The target was a DUF1320 domain-containing protein from a Nitrososphaeria archaeon. Its site was largely helical, with hydrophobic side chains bordered by acidic residues and arginines.

Target sequence: MYGSVEEVKVRLGMDVNDPTHDRTIVSFIEEADALIDAVLEANGIRTPLEDPPGRVRKLSSTIASLLFVAWRSQRRDDVVTYLRSVREELRAFAEDLRSRAGIELTGETD

Starting nanobody (VHH) sequence: DVQLVESGGGLVQPGGSLRLSCAASESISPYAVMAWYRQGPGEQRELVAVIAPFDFTDYADSVKGRFTISRDNAKNMVYLLMSNLRPEDTAVYYCNRYKGSPWGQGTQVTVSS

In silico complex, binder last:
């Protein structure tokens, strides 16, 4: 799990000691992580990341927070705009990983 | 467990088009991430396209601009529209909830003269 329940609660203005929404928050972190992993795999990165950088952990919690709000309020407009920016950020992260590893995930290695 | 059944595969010439369908046995959460994968002969299964909430999509580089993933949550359907097909697109295509459902039988797509 890249994101954290505590971080989602902080973003939503919830008491971190109140467990009322914990299962729902975990469910949205799981969908956020699925989205992150799918974008990374589409861009040649093996998932899950064993040691996700803080940037990825923050994206997971942010996506999960936005999904939670959209689910509670039945409002969806802000999430679409944010998810477009997330895709571009993850594509750039994937490219950076490929460049630093020196081994492409695309079949240059027999 | 949701059962996912793929259909719409077949034999097609290079440059042709196919539309694959994925039927779910029961309602899938609108917040679920759904994907199409493919596996060619002797190859590992690879992700082809993903659809996430609010019609967010992404694609493997090898299919960008040629394939389109979509879904109809009211009908519990996911689709893959494939255009300008190439012989290297030959594979068994699978629909799945990303890392969440048993694999179905898949649908064979063969691109050959």
């Amino acid at each position: 799990m890249y994101g954290s329940v505590e971080e989602v609660k902080v973003r939503l203005g919830m008491d971190v000691n109140d467990p009322t929404h914990d299962r729902t928050i975990v469910s949205f972190i799981e969908e956020a992580d699925a989205l992150i992993d799918a974008v990374l795999e589409a861009n040649g990165i093996r998932t899950p990341l064993e040691d996700p950088p803080g940037r990825v952990r923050k994206l997971s919690s942010t996506i999960a927070s936005l999904l939670f709000v959209a689910w509670r309020s039945q409002r969806r407009d802000d999430v679409v705009t944010y998810l477009r920016s997330v895709r571009e950020e993850l594509r750039a992260f994937a490219e950076d990983l490929r460049s630093r590893a020196g081994i492409e995930l695309t079949g240059e290695t027999d | 467990d949701v059962q996912l059944v793929e259909s719409g595969g077949g034999l097609v010439q290079p440059g042709g088009s196919l539309r694959l369908s994925c039927a779910a046995s029961e309602s899938i959460s609108p917040y679920a991430v759904m994907a199409w994968y493919r596996q060619g002969p002797g190859e590992q299964r690879e992700l082809v396209a993903v659809i996430a909430p609010f019609d967010f999509t992404d694609y493997a580089d090898s299919v960008k601009g040629r394939f389109t993933i979509s879904r109809d949550n009211a009908k519990n359907m996911v689709y893959l529209l494939m255009s300008n097909l190439r012989p290297e697109d030959t594979a068994v295509y699978y629909c799945n909830r990303y890392k969440g459902s048993p694999w179905g039988q898949g649908t064979q797509v063969t691109v050959s003269s």

Residues were numbered sequentially along each chain, not by an antibody scheme. Every structure and binding outcome described here came from computation rather than experiment. Each round altered the working design, the best obtained so far, and replacements were carried forward only where stated.

## Round 1: Position 52

Changing alanine 52 to phenylalanine in CDR2 was predicted to impair binding. Alanine had rested against target Leu35, and the ring extended to Ala38 and Val39. Binder Phe56 lost Leu35 and Val39 while gaining Arg84, which suggested that the rings competed for the same surface.

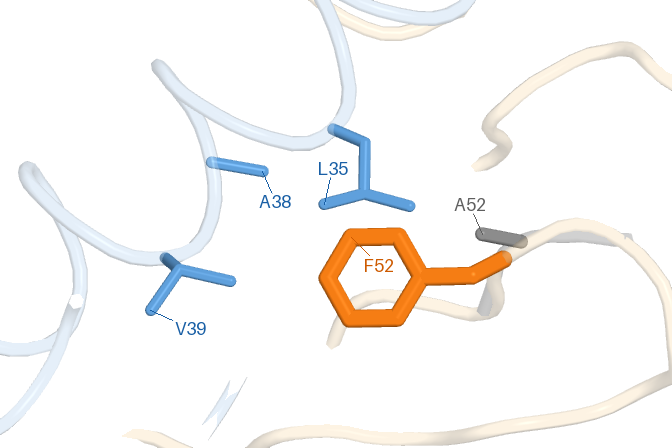
Alanine 52 (gray) to phenylalanine (orange), with target Leu35, Ala38 and Val39 (blue). Here and below, any dashes link polar atoms that lie close in one sampled model; a bond that most other predictions lack is treated as absent in the text.

## Round 2: Position 57

The CDR2 replacement threonine 57 to tryptophan was predicted to be tolerated, without benefit. The hydrogen bond to target Arg87 came from the backbone and survived. The indole added packing against that arginine, while binder Leu and Val contacts elsewhere were unchanged, Phe54 gained target Leu83 and Pro53 lost target Leu67.

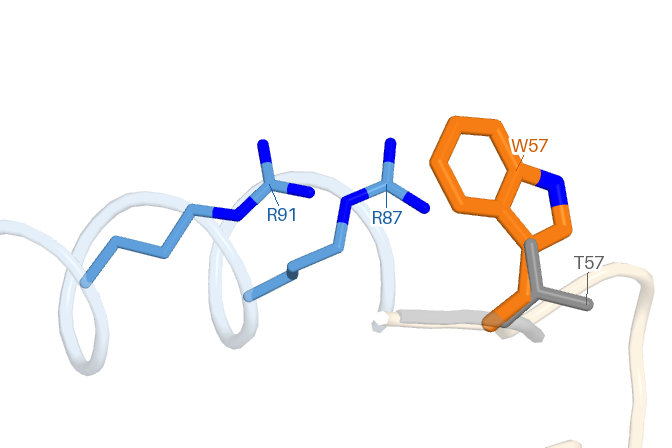
Threonine 57 to tryptophan, with target Arg87 and Arg91.

## Round 3: Position 54

Predicted affinity fell sharply on changing phenylalanine 54 to lysine in CDR2. The ring had lain among target Leu67, Ala70, Arg76, Val79 and Val80. The variant could not be placed reliably, but a positive charge probably suited neither this greasy patch nor its arginine.

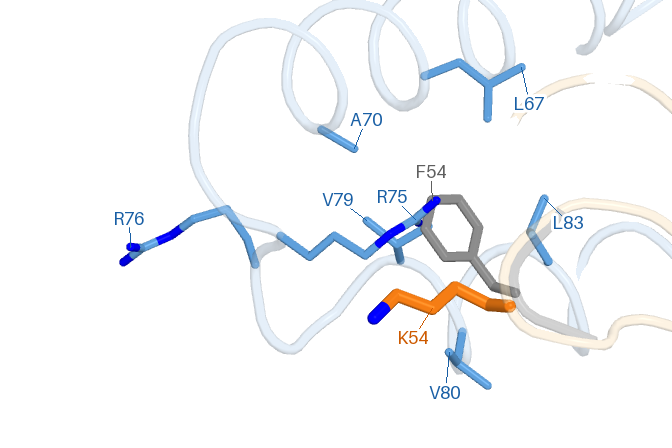
Phenylalanine 54 to lysine, with target Leu67, Ala70, Arg76, Val79 and Val80.

## Round 4: Position 52

With alanine 52 to tryptophan, the design came out far behind in the prediction. No dependable binding arrangement emerged. As with phenylalanine, the likely cause was too little room beside target Leu35.

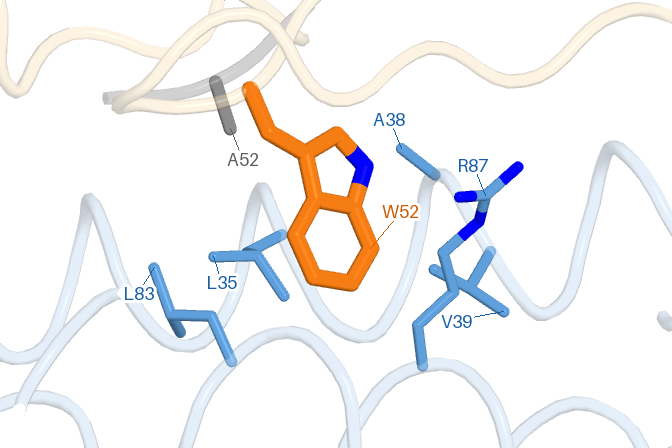
Alanine 52 to tryptophan, with target Leu35, Ala38 and Val39.

## Round 5: Positions 31, 32 and 54

Tyrosine 31 to phenylalanine and alanine 32 to serine in CDR1, together with phenylalanine 54 to leucine, decreased predicted affinity. Phe31 kept target Phe28 and Trp71, and Ser32, like alanine, only grazed target Glu31. The smaller Leu54 lost target Leu67 and Ala70, and the salt bridge from binder Arg97 to Glu31 disappeared. No single replacement could be blamed.

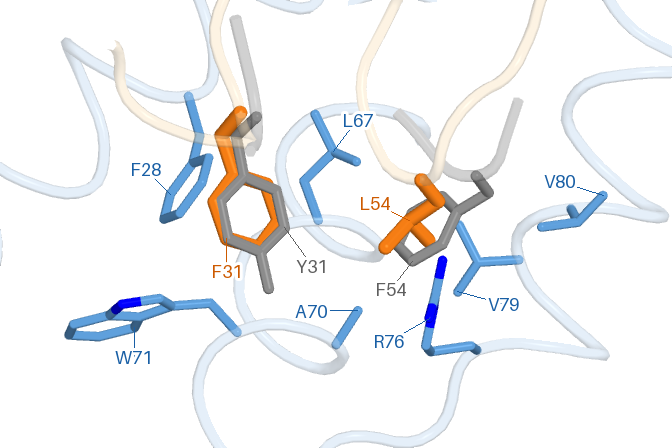
Phenylalanine 54 to leucine and tyrosine 31 to phenylalanine, with target Phe28, Leu67, Trp71 and Val79.

## Round 6: Positions 54, 58 and 98

Phenylalanine 54 to leucine, aspartate 58 to leucine and tyrosine 98 to arginine together left predicted affinity about level. Leu54 again covered less surface. Also in CDR2, Leu58 exchanged polar bonds to target Asn43 and Arg91 for packing against Val39. In CDR3, Arg98 formed salt bridges with target Asp37 and Glu41, which may have offset the losses.

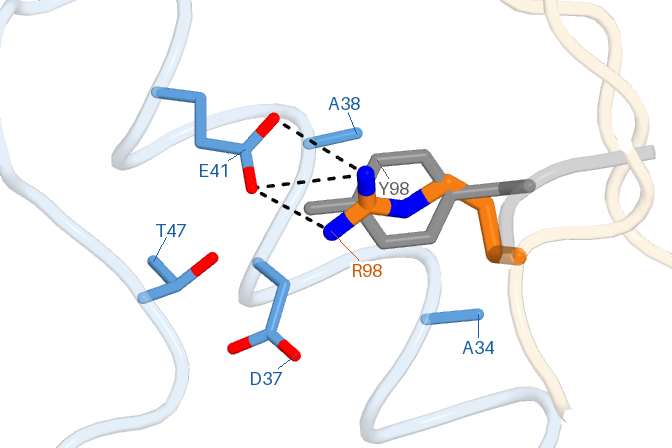
Tyrosine 98 to arginine, with target Ala34, Asp37 and Glu41.

## Round 7: Positions 31, 56 and 58

Combining tyrosine 31 to lysine, phenylalanine 56 to tryptophan and aspartate 58 to arginine was predicted to be severely damaging. The modelled complex was too uncertain to interpret. Plausible causes included the loss of a ring against target Phe28 and Trp71, crowding in CDR2, and repulsion from target Arg91.

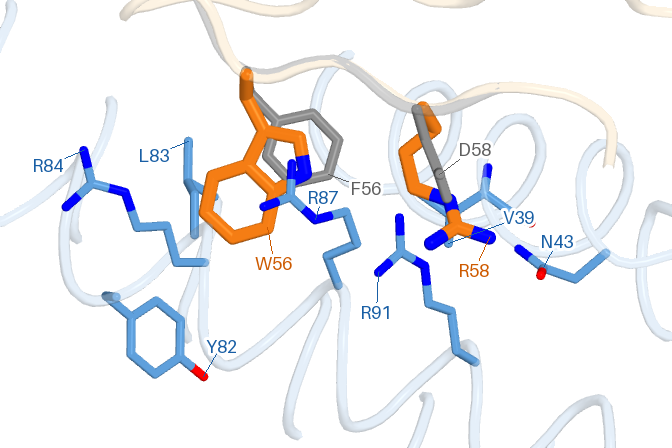
Phenylalanine 56 to tryptophan and aspartate 58 to arginine, overlaid on the earlier pose, with target Val39, Leu83, Arg87 and Arg91.

## Round 8: Position 58

Changing aspartate 58 to glutamate was predicted to improve binding. The longer side chain kept the hydrogen bond to target Asn43 and the salt bridge to Arg91, and lay against Val39 instead of Arg87. Its reach probably let the same charge sit more comfortably. Binder Lys99 meanwhile traded salt bridges with target Asp37 and Glu41 for a hydrogen bond to the Thr47 backbone. Glu58 entered the working design.

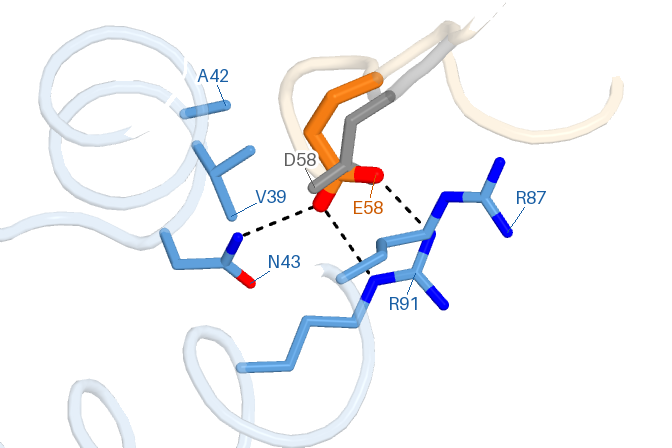
Aspartate 58 to glutamate, with target Val39, Asn43 and Arg91.

## Round 9: Position 33

Predicted affinity decreased with valine 33 to alanine in CDR1. The backbone hydrogen bond to target Glu31 remained, but packing against Ala34 and Leu35 vanished. Although binder Lys99 regained its salt bridges, valine's branched hydrophobic side chain apparently mattered more.

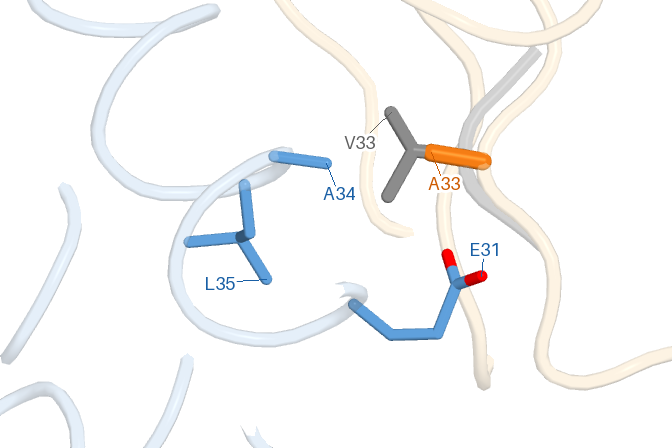
Valine 33 to alanine, with target Glu31, Ala34 and Leu35.

## Round 10: Positions 31, 54 and 56

The combination of tyrosine 31 to phenylalanine, phenylalanine 54 to leucine and phenylalanine 56 to isoleucine came out ahead in the prediction. Lacking the hydroxyl, Phe31 gave up a hydrogen bond to the target Trp71 backbone, but it took over Leu67 and Ala70 from position 54. Leu54 gained target Leu83, and Ile56 touched Leu83 and Arg84, leaving Leu35, Val39 and Arg87.

The side chains seemed to share the hydrophobic surface better. Since Phe31 and Leu54 had also appeared in round 5, their value probably depended on their neighbours. All three replacements were carried forward.

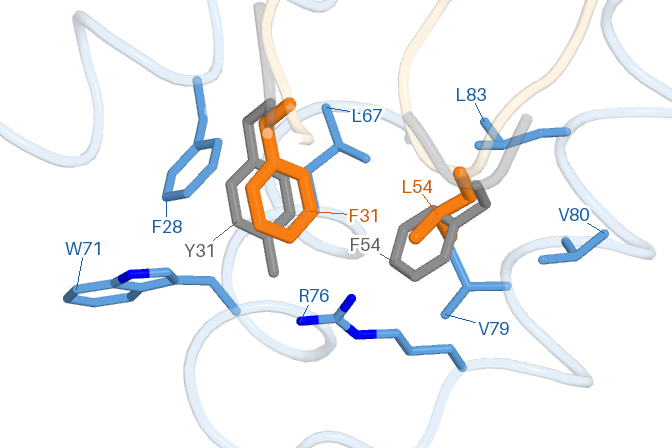
Phenylalanine 54 to leucine and tyrosine 31 to phenylalanine, with target Phe28, Leu67, Trp71 and Leu83.

## Round 11: Position 50

Valine 50 to isoleucine in CDR2 was predicted to be damaging. Either side chain lay against target Ala38, so the contacts did not explain the difference.

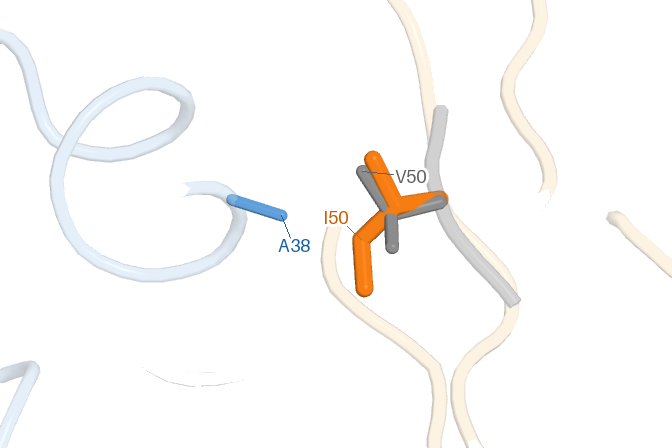
Valine 50 to isoleucine, with target Ala38.

## Round 12: Positions 31, 53 and 56

After phenylalanine 31 to lysine, proline 53 to tyrosine and isoleucine 56 to valine, predicted affinity fell steeply. Lys31 kept target Phe28 but lost Leu67, Ala70 and Trp71. In CDR2, Tyr53 still met target Leu67, while Val56 lost Arg84. Binder Val33 and Ala52 also parted from target Leu35, suggesting a general loosening of hydrophobic packing.

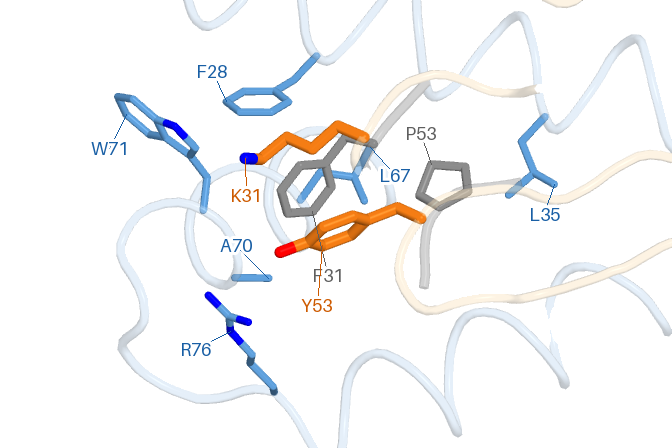
Phenylalanine 31 to lysine and proline 53 to tyrosine, with target Phe28, Leu67, Ala70 and Trp71.

## Round 13: Position 58

Glutamate 58 to alanine was predicted to impair binding greatly. The methyl group touched target Ala42 but could not replace the bonds to Asn43 and Arg91 or the packing against Val39. Binder Tyr98 also lost some contact, so the glutamate may have helped position the wider interface.

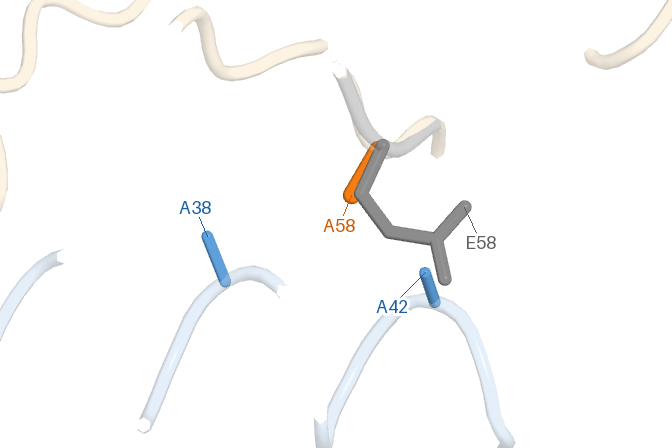
Glutamate 58 to alanine, with the old binder overlaid on the new pose beside target Ala38 and Ala42.

## Round 14: Positions 54, 59 and 99

A variant carrying leucine 54 to glutamine, tyrosine 59 to phenylalanine and lysine 99 to histidine came out far behind in the prediction. Polar Gln54 lost target Val79 and Leu83, consistent with a hydrophobic preference there. Position 59 in CDR2 stayed marginal, just brushing target Ala42. In CDR3, His99 bonded to target Asp37 in place of Thr47. The individual effects could not be separated.

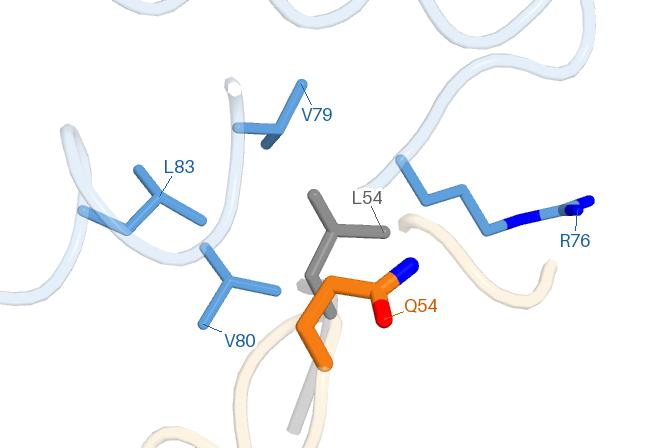
Leucine 54 to glutamine, with target Arg76, Val79, Val80 and Leu83.

## Round 15: Positions 56, 98 and 99

Isoleucine 56 to aspartate, tyrosine 98 to phenylalanine and lysine 99 to tyrosine greatly decreased predicted affinity. Asp56 formed salt bridges with target Arg84 and Arg87 but left Leu83. Phe98 lost the hydrogen bonds to target Asp37, Glu41 and Thr47, although Tyr99 bonded to Asp37 and Thr47. The new polar pairings apparently did not repay the lost packing and hydroxyl.

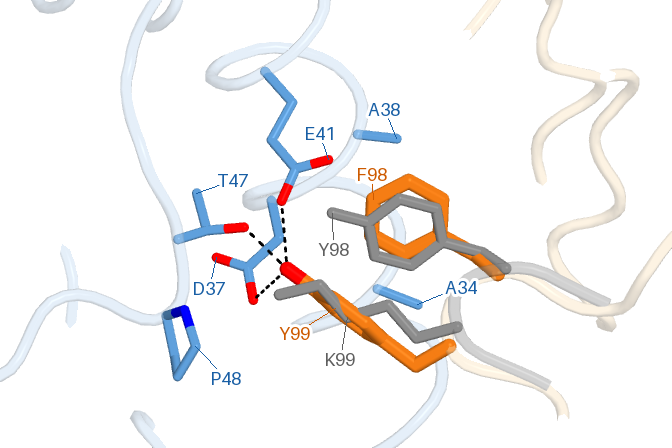
Tyrosine 98 to phenylalanine and lysine 99 to tyrosine, with target Asp37, Glu41 and Thr47.

## Round 16: Position 54

With leucine 54 to tryptophan, predicted affinity fell. The indole gained target Leu67 and Ala70 and lost Arg76. Binder Phe31 already covered the added surface, so the extra bulk may have brought crowding.

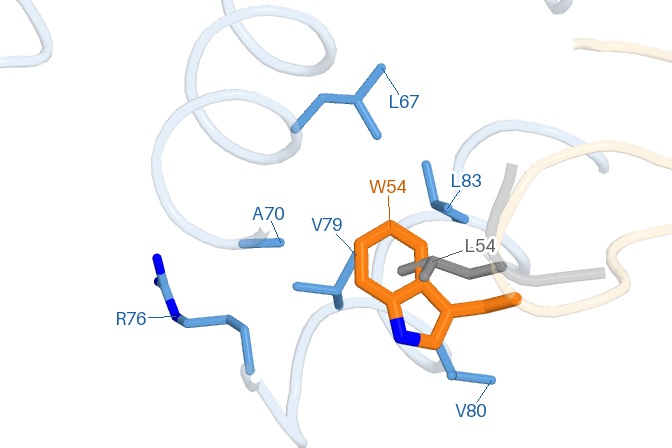
Leucine 54 to tryptophan, with target Leu67, Ala70, Arg76 and Leu83.

## Round 17: Positions 54, 56 and 58

Together, leucine 54 to phenylalanine, isoleucine 56 to valine and glutamate 58 to alanine were predicted to be highly damaging. Phe54 added target Ala70 and Val56 kept its partners, but Ala58 lost the bonds to target Asn43 and Arg91. Given round 13, that loss was probably sufficient to explain the result.

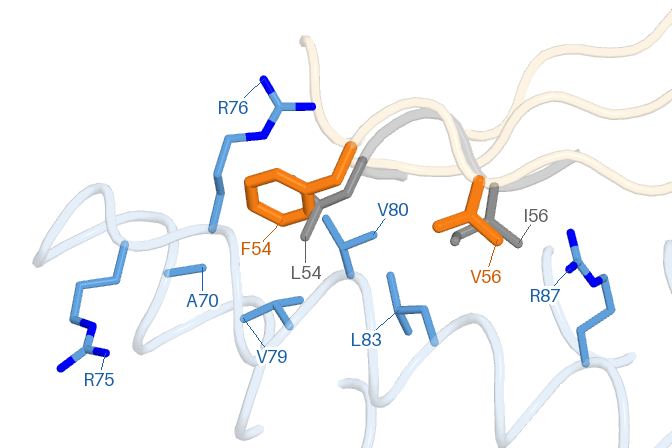
Leucine 54 to phenylalanine and isoleucine 56 to valine, with target Ala70, Val79, Val80 and Leu83.

## Round 18: Position 98

Changing tyrosine 98 to glutamate sharply decreased predicted affinity. Tyrosine had lain along target Ala34, Asp37, Ala38 and Glu41 while forming hydrogen bonds. Glutamate kept only the Ala34 packing and placed negative charge beside Asp37 and Glu41, where it was probably repelled. Binder Lys99 also lost its hold on target Thr47.

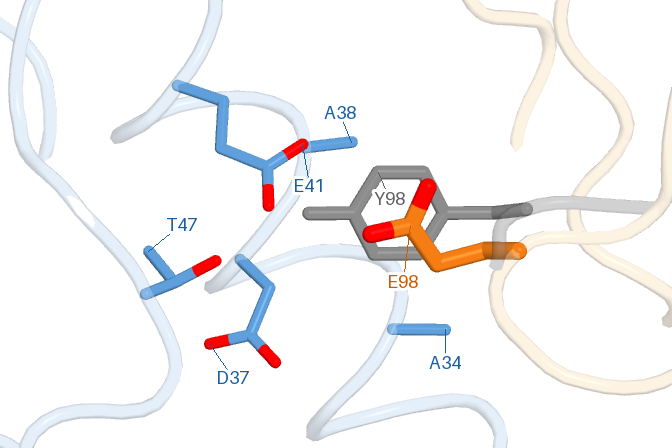
Tyrosine 98 to glutamate, with target Ala34, Asp37, Glu41 and Thr47.

## Round 19: Position 32

Alanine 32 to isoleucine in CDR1 was predicted to be advantageous. Whereas alanine had scarcely reached target Glu31, isoleucine packed against it, plausibly using the nonpolar stem of the glutamate. The replacement was retained.

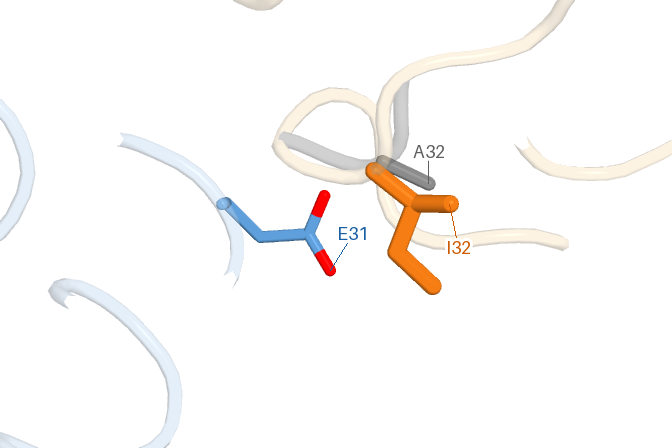
Alanine 32 to isoleucine, with target Glu31.

## The final design and the preferences of the site

The design from round 19 was the best overall and came out far ahead of the start in the prediction, with a confidently modelled interface. It carried Phe31, Ile32, Leu54, Ile56 and Glu58.

Final sequence: DVQLVESGGGLVQPGGSLRLSCAASESISPFIVMAWYRQGPGEQRELVAVIAPLDITEYADSVKGRFTISRDNAKNMVYLLMSNLRPEDTAVYYCNRYKGSPWGQGTQVTVSS

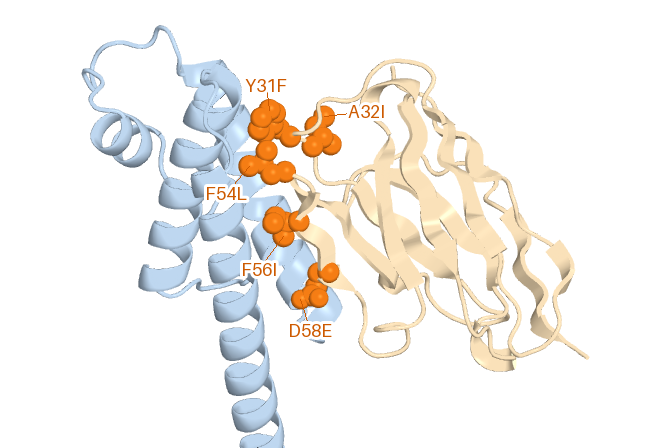
The final complex, with the target pale blue, the binder pale orange and side chains differing from the start as orange spheres.

The predictions favored hydrophobic side chains sized to share the target surface around Phe28, Leu67, Trp71, Val79 and Leu83. Binder Phe31, Leu54 and Ile56 did this as a set. Nearby, branched residues were preferred at binder positions 32 and 33, valine at 50 and a small side chain at 52.

At the polar margins, the predictions favored glutamate at 58, facing target Asn43 and Arg91, and tyrosine at 98, along target Asp37 and Glu41, with Lys99 bonding to target Thr47. Leu58 and Arg98 were tolerated in one combination but were never tested alone. The binder choices to avoid were aromatic bulk at 52, lysine or tryptophan at 54, alanine at 33 or 58, and negative charge at 98. Lysine at 31, glutamine at 54 and aspartate at 56 were also suspect, though only from combined replacements.